# Side-chain replacements in a minibinder against FliS

The target is the flagellar secretion chaperone FliS from Alcaligenaceae: MNTAYSVYGKNPVKAYAKVGLETKVLSASPEELLTIMLEAVQSCVIKARLYFQNGDIAKRGENISKAISIIKAGLIPSINEDAGEVAKNMILSFELMAQHLLNANMKQQEALLDTVETMLKDITDAWKTATATATANGK

The starting binder is an 87-residue minibinder: MSKFQKEIIEFILNPFGFLANASPEEIREMLIKLARLLIDDVPDGDSEEEKKLRKEKEEIEEKLKKGEATAEELASFLKKVIKANLQ

The predicted pose of the binder on its target:
């Protein structure tokens, strides 16, 4: 459930507060946000692999934790599971990525990052194809 | 294209799938969270690009403290931070 609460229409104080908040928002699209989140996770995973290779346990854990945070607090909550079975499969895929990231760090197993990187690449490539397809079909 | 990728494309093109009802303020709040998470990933290098990005980091930090950062500013900053770390 997003923030569209029907009860807000009955509370004039909240209606006034809502107007005040809108003056501080210059737009960023949902599509732009998704791209940023996917690329941020990719960056964190790439850095975690580098820190695996150079033995920096603290920075390895920091980047794995950041990747997990973006997945669990950003990507998963952004998916409407009521959009169908594909939406539910996307949520499960992100949950699996978070689990692999946690296990890679806890068990010190760099190879568990391979699955995460492959899934991220597949999602990112599909996203870029979808946005290119939507642009071409929009004429 | 794999079946998995085709399913992802179908999901992304569904207007009710990703952030379908997110308000501009909800998108801004997510960008604020991302900025706070990634703010320390700005590189420490000596190139002019890195120095400029560190100055932008300071400006973003002040705007976050004052509640004045816009979604556009945060998205632009985050893209630069991510690009700097993917190279």
């Amino acid at each position: 459930m997003n923030t569209a609460y029907s009860v807000y229409g009955k509370n004039p104080v909240k209606a006034y507060a809502k107007v005040g908040l809108e003056t501080k928002v210059l737009s960023a699209s949902p599509e732009e946000l998704l791209t940023i989140m996917l690329e941020a996770v990719q960056s964190c995973v790439i850095k975690a692999r580098l820190y695996f290779q150079n033995g920096d346990i603290a920075k390895r854990g920091e980047n794995i934790s950041k990747a997990i945070s973006i997945i669990k607090a950003g990507l998963i909550p952004s998916i409407n599971e009521d959009a169908g079975e594909v939406a539910k499969n996307m949520i499960l895929s992100f949950e699996l990525m978070a689990q692999h990231l946690l296990n890679a760090n806890m068990k010190q197993q760099e190879a568990l990052l391979d699955t995460v990187e492959t899934m991220l690449k597949d999602i990112t490539d599909a996203w870029k194809t979808a946005t290119a397809t939507a642009t071409a079909n929009g004429k | 294209m794999s079946k998995f990728q085709k399913e992802i494309i179908e999901f992304i093109l569904n207007p009710f799938g990703f952030l379908a009802n997110a308000s501009p303020e909800e998108i801004r709040e997510m960008l604020i969270k991302l900025a706070r998470l990634l703010i320390d990933d700005v590189p420490d290098g000596d190139s002019e690009e890195e120095k400029k990005l560190r100055k932008e980091k300071e400006e973003i930090e002040e705007k976050l403290k004052k509640g004045e950062a816009t979604a556009e500013e945060l998205a632009s900053f985050l893209k630069k931070v991510i690009k700097a770390n993917l190279q």

Every structure and every verdict on binding here comes from prediction, not measurement.

The site is mostly helical. Binder helix 2 covers a nonpolar patch formed by target P30, L33, M37 and I70, while helix 4 follows the target helix from E32 to K47. Binder helix 1 lies against target V86, M90 and A126, and the loop after it makes backbone hydrogen bonds with target S78 and N80. Residues belong to the binder unless marked as the target's. Each candidate is compared with the working design, the best one so far.

## L34A and K79I

L34 in helix 2 rests on target M37 and I70. K79 in helix 4 lies across target I36 and forms a salt bridge with target E32. The computed result is far weaker binding, and the pair is dropped. The binder cannot be placed reliably, so its new contacts are unknown. Lost nonpolar bulk, the lost charge pair or both could be responsible.

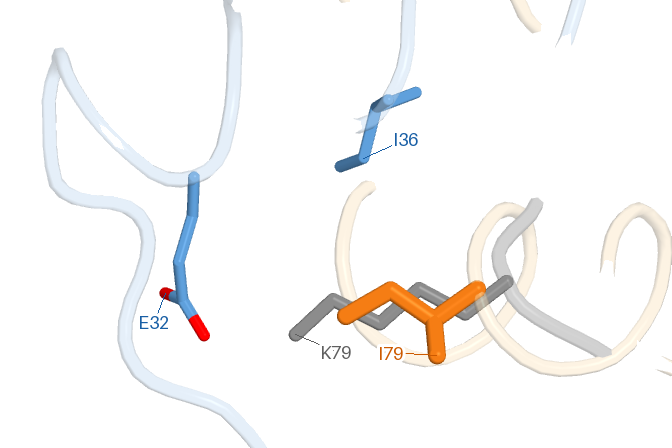
K79I beside target E32 and I36, with the old side chain gray, the new one orange and target residues blue. Each close-up shows one of several predicted models, with close polar atoms joined by dashes; the description keeps to bonds found in a majority of the models.

## L19Y and L31A

Loop residue L19 contacts target P30, L33 and S78, and L31 in helix 2 also meets target L33. The predicted outcome is a steep decline in binding, so neither stays. A31 still reaches target L33, but Y19 loses it, along with the backbone hydrogen bond to target S78. The larger ring may displace the loop, and alanine probably thins the packing.

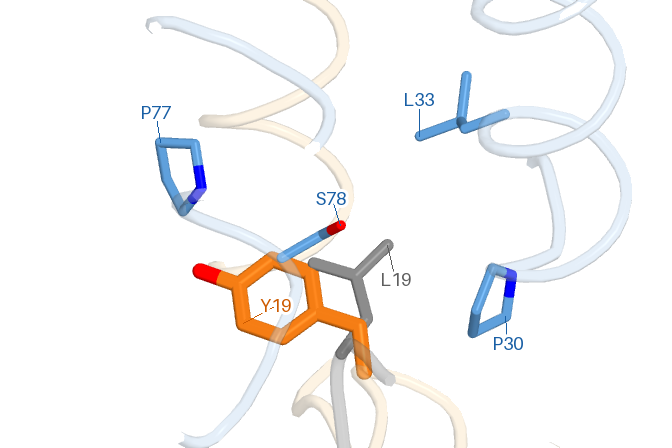
L19Y with target P30, L33, P77 and S78.

## E26I and I27A

In helix 2, E26 has no persistent partner on FliS, whereas I27 fits against target A28, P30 and L33. With both replacements in place, the modelled binder falls far short of the working design. I26 remains unengaged and A27 only grazes target L33. Stripping nonpolar cover from that patch is the likelier cause, though the two replacements are not separated.

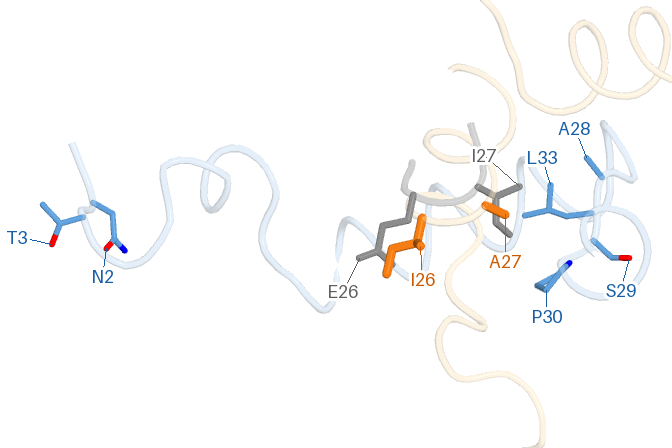
I27A and E26I, with target residues including A28, P30 and L33.

## P24L

P24, early in helix 2, sits against target V25. Leucine here is expected to weaken the complex, so proline stays. L24 just brushes target A28, and farther along the helix L37 loses its backbone hydrogen bond to target K66. Proline suits the first turn of a helix and may help set how this one lies.

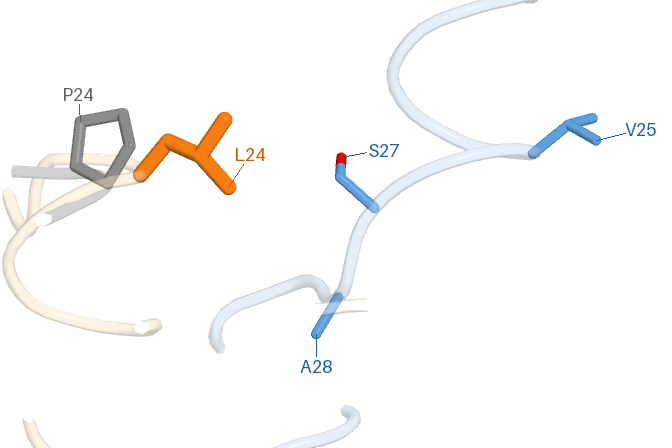
P24L near target V25, S27 and A28.

## F4R

F4 in helix 1 leans on target D122. On this prediction, F4R would make binding stronger, and it enters the working design. R4 has no lasting contact with FliS, so a salt bridge is not the explanation. Instead the binder resettles: L13 reaches target W127, and P15 meets target A87 and pairs its backbone with target N80. The benefit is probably indirect.

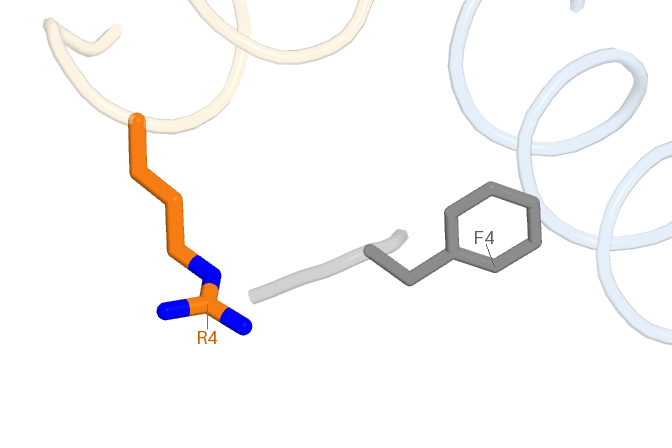
F4R, with the old binder laid onto the new pose and no target residue close enough to draw.

## L37N and A75Y

L37 in helix 2 contacts target K66 and I70, and A75 in helix 4 skims target E32 and I36. Computed binding is much weaker, and both are discarded. The binder moves, N37 trades the leucine's contacts for a hydrogen bond to target S69, and Y75 presses on target A28, E32 and I36. These new contacts apparently fail to repay the disturbed packing.

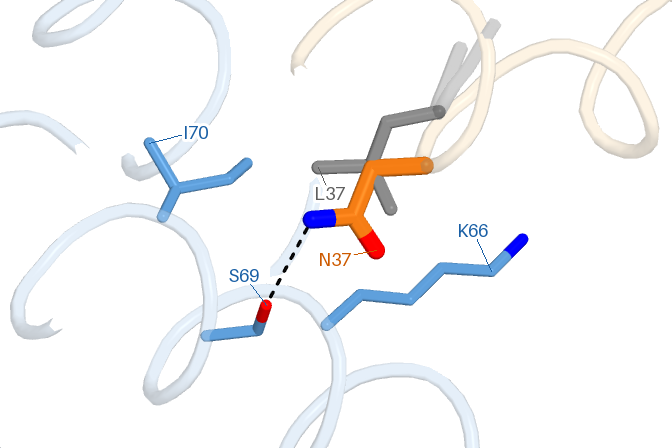
L37N with target K66, S69 and I70.

## A75R and L86H

Both positions are in helix 4, A75 at the edge of target E32 and I36, and L86 against target S43. The outcome for predicted binding is a large decline, and the working design stands. No dependable arrangement of the complex emerges, so contacts cannot explain this. Position 75 may have little room, since tyrosine there also accompanies a large loss.

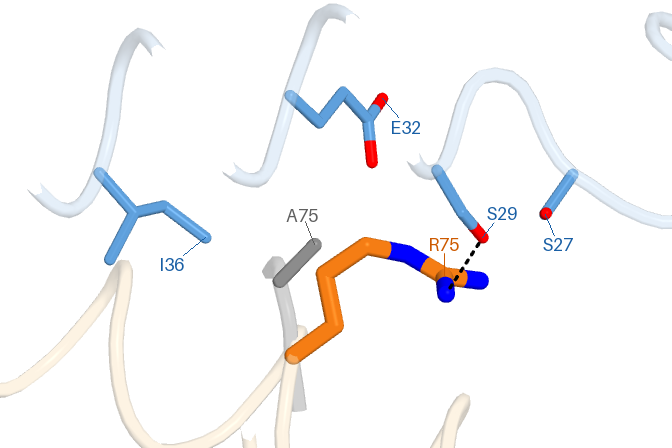
A75R near target S27, S29, E32 and I36.

## D41Y

D41 in helix 2 forms salt bridges with target K47 and K66, although the like-charged target E62 is close. With tyrosine in place, the binder is predicted to underperform the working design badly. Y41 lies against target C44 and both lysines and hydrogen-bonds to target N63. A neutral ring cannot replace the charge pairs, which seem to matter more than any repulsion from target E62.

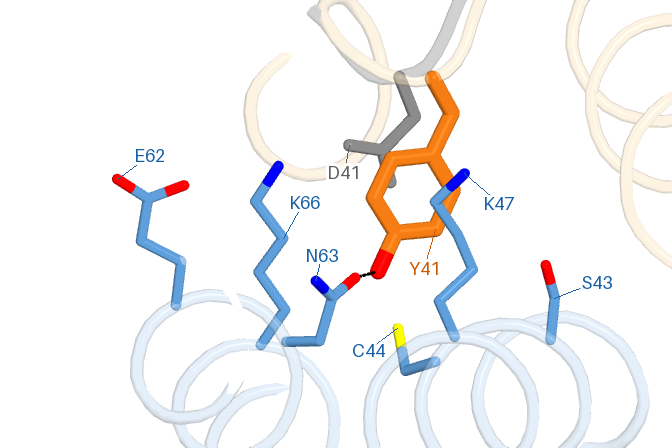
D41Y among target C44, K47, E62, N63 and K66.

## E72L and L78M

In helix 4, E72 lightly touches target V25 and L26, and L78 rests on target I36. This pair is expected to weaken the complex and is not kept. L72 makes only glancing contact with target V25 and S27, while M78 stays on target I36. These small local differences do not explain the loss well, although some contacts of the loop after helix 1 also disappear.

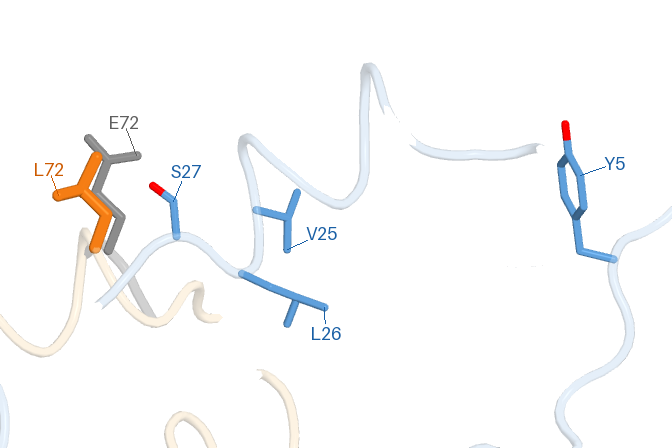
E72L near target Y5, V25, L26 and S27.

## F18L and L86M

Loop residue F18 runs along target S78, I79 and N80, its backbone bonded to that of target S78. L86 touches target S43. On this prediction, the pair would make binding stronger, and both join R4 in the working design.

The binder repositions. L18 now pairs its backbone with target N80 and settles against target V86 and A87, while M86 spans target Q42, S43 and I46. Leucine may fit the nonpolar surface better and methionine may add reach, but neither can be credited alone.

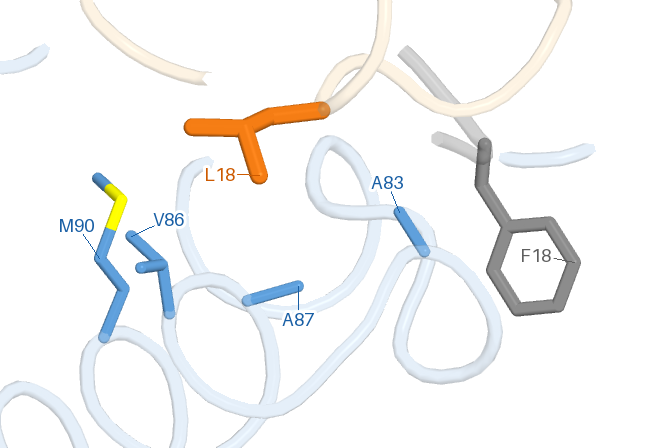
F18L with target A83, V86, A87 and M90, the old binder laid onto the new pose.

## R4F

R4 now just grazes target N89, and this candidate restores the original phenylalanine. The computation gives weaker binding, so arginine stays. F4 finds no stable partner, and the binder shifts, taking E7 off target E85 and both F11 and P15 off target A130. Again, position 4 seems to act through the placement of helix 1.

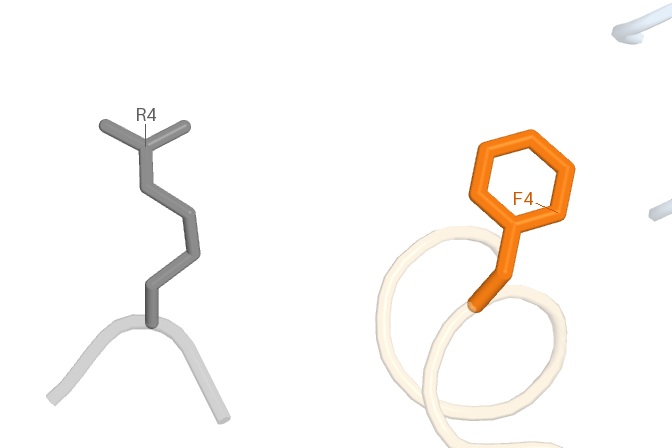
R4F, with the old binder laid onto the new pose and no target residue within drawing range.

## L19P and N85I

L19 now contacts target P30, E31 and W127, and N85 in helix 4 hydrogen-bonds to target K47. The modelled outcome is a sharp decline in binding, and the pair is rejected. In the shifted complex P19 disengages from FliS, while I85 touches target S43 and K47 without the hydrogen bond. Proline may distort the loop, and isoleucine offers the lysine no polar group.

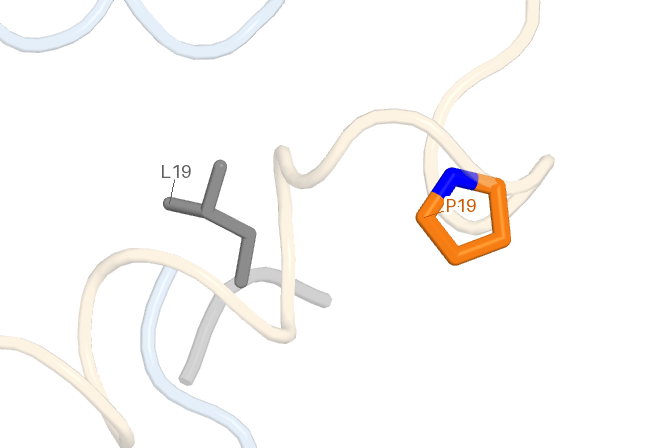
L19P, with the old binder laid onto the new pose and no target residue near enough to show.

## L19H and E72L

L19 lies on target P30, E31 and W127, while E72 rests on target L26 and shares a backbone hydrogen bond with it. With these replacements, the modelled binder trails the working design. It shifts, leaving H19 on target S78 and L72 on target S27, both without their former partners. Either could be costly; histidine, like tyrosine and proline, may be a poor substitute for leucine's shape.

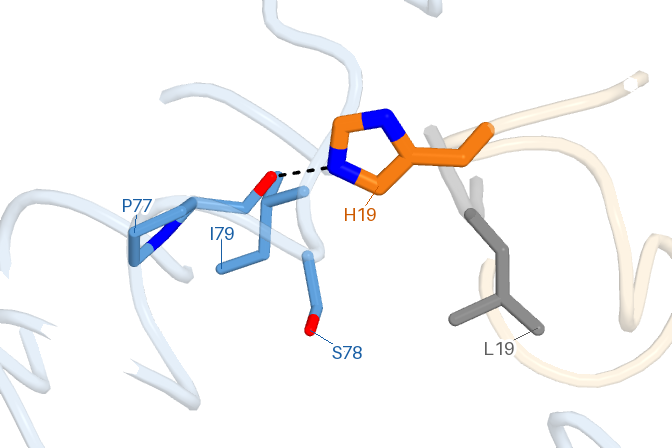
L19H with target P77, S78 and I79, the old binder laid onto the new pose.

## P15R and L37N

Loop residue P15 nestles against target W127, A130, T131 and A134, and the backbone of L37 bonds to target K66. The pair is expected to weaken the complex greatly and is set aside. N37 keeps that bond, but R15 ends up at target A83, and L18 loses its backbone link to target N80. Proline's compact ring plausibly organizes the loop, though L37N may share the blame.

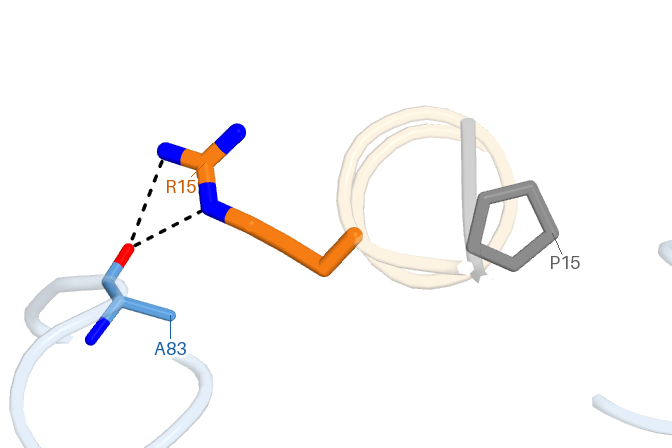
P15R beside target A83, the old binder laid onto the new pose.

## I12V and A20K

I12 in helix 1 skims target A130 and A134, and loop residue A20 pairs its backbone with target S78. On this prediction, binding would be about the same, so the working design is retained. V12 remains marginal. K20 keeps the backbone pairing, stretches along target P77 to N80 and hydrogen-bonds to the backbone of target P77. The cost of ordering a flexible lysine may offset these gains.

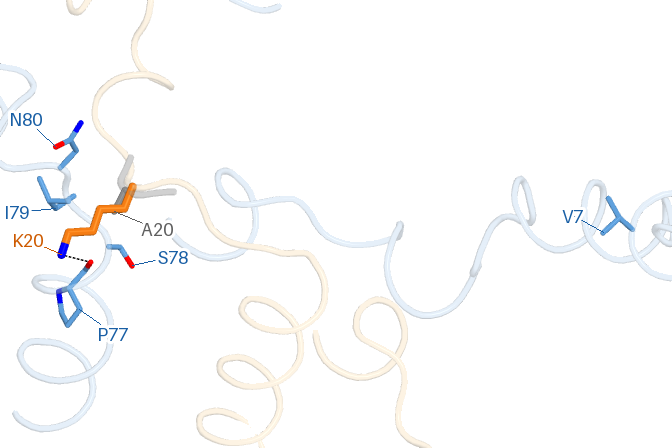
A20K with target V7, P77, S78, I79 and N80.

## A20K and A71S

A20 sits on target S78, and A71 in helix 4 on target S27. Computed binding is essentially unaltered, and neither replacement is adopted. K20 repeats its contacts from the previous candidate, and S71 touches target S27 and A28. The backbone bond at position 20 probably matters more than the side chain.

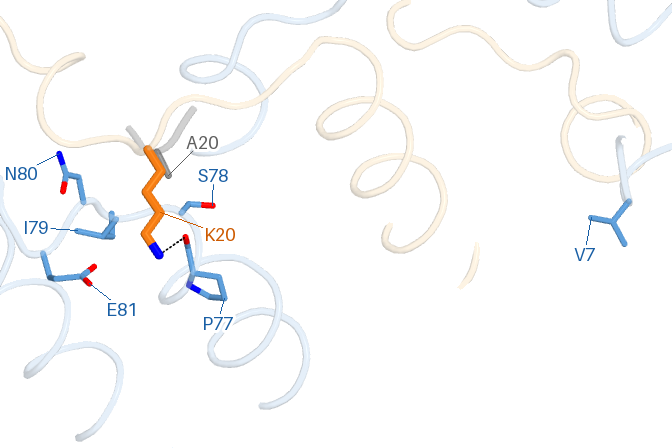
A20K alongside target V7 and the target stretch from P77 to E81.

## E72R

E72 holds target L26 through packing and a backbone hydrogen bond. The predicted outcome of reversing its charge is no appreciable change, and glutamate stays. R72 preserves both interactions and adds a salt bridge to target E32 and a hydrogen bond to the backbone of target S27. Those may be worth little at the surface, or be offset as E7 leaves target E85 and F11 leaves target A130.

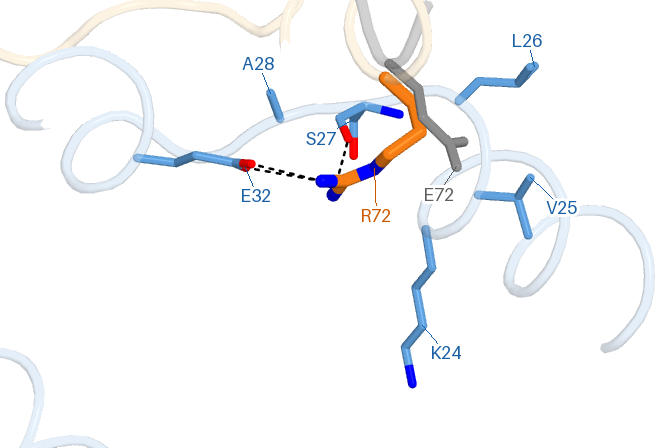
E72R with target K24 to A28 and E32.

## F11Q and A71S

F11 in helix 1 contacts target V86, A126, W127 and A130, and A71 meets target S27. With both replaced, the modelled binder roughly matches the working design, which is kept. Q11 retains only target V86, and S71 makes light contact around target S27. I8 and I9 move onto target A126, which may compensate for the missing ring.

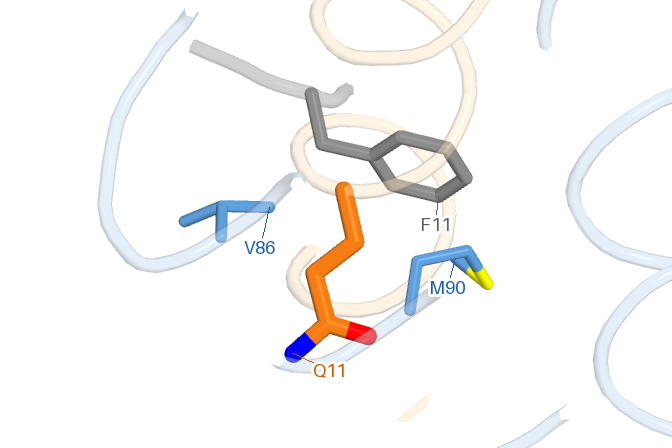
F11Q with target V86 and M90, the old binder laid onto the new pose.

## The resulting design

The best design carries F4R, F18L and L86M. It is predicted to bind far better than the start, with a confidently modelled interface.

Its sequence is: MSKRQKEIIEFILNPFGLLANASPEEIREMLIKLARLLIDDVPDGDSEEEKKLRKEKEEIEEKLKKGEATAEELASFLKKVIKANMQ

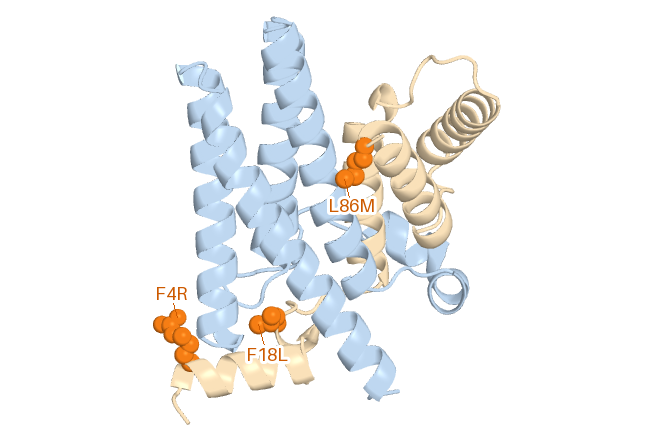
The final complex, with the target pale blue, the binder pale orange and the side chains from F4R, F18L and L86M as orange spheres.

## What FliS wants from a binder

The predictions favor aliphatic side chains on helix 2, with I27, L31 and L34 covering target P30, L33, M37 and I70. Every candidate that trims one to alanine does far worse, though each carries a second replacement. Beside this patch they favor complementary polar groups. The clearest is the acidic D41 between target K47 and K66; the cases for K79 at target E32 and N85 at target K47 rest on paired replacements.

In the loop, they favor proline at 15 and leucine at 19 against target W127, with backbone bonds from positions 18 and 20 to target N80 and S78. Leucine at 18 and methionine at 86 are favored together. Proline beats leucine at 24, and arginine beats phenylalanine at 4 despite hardly contacting FliS. Positions 11, 12, 20 and 71 tolerate the replacements tried, and 72 accepts arginine.

The predictions argue against trading the charge at 41 for a ring and, less directly, against bulky residues at 75, asparagine at 37 and leucine at 72. Extra contacts alone are a poor guide: both predicted gains come with a change in how the binder sits on FliS.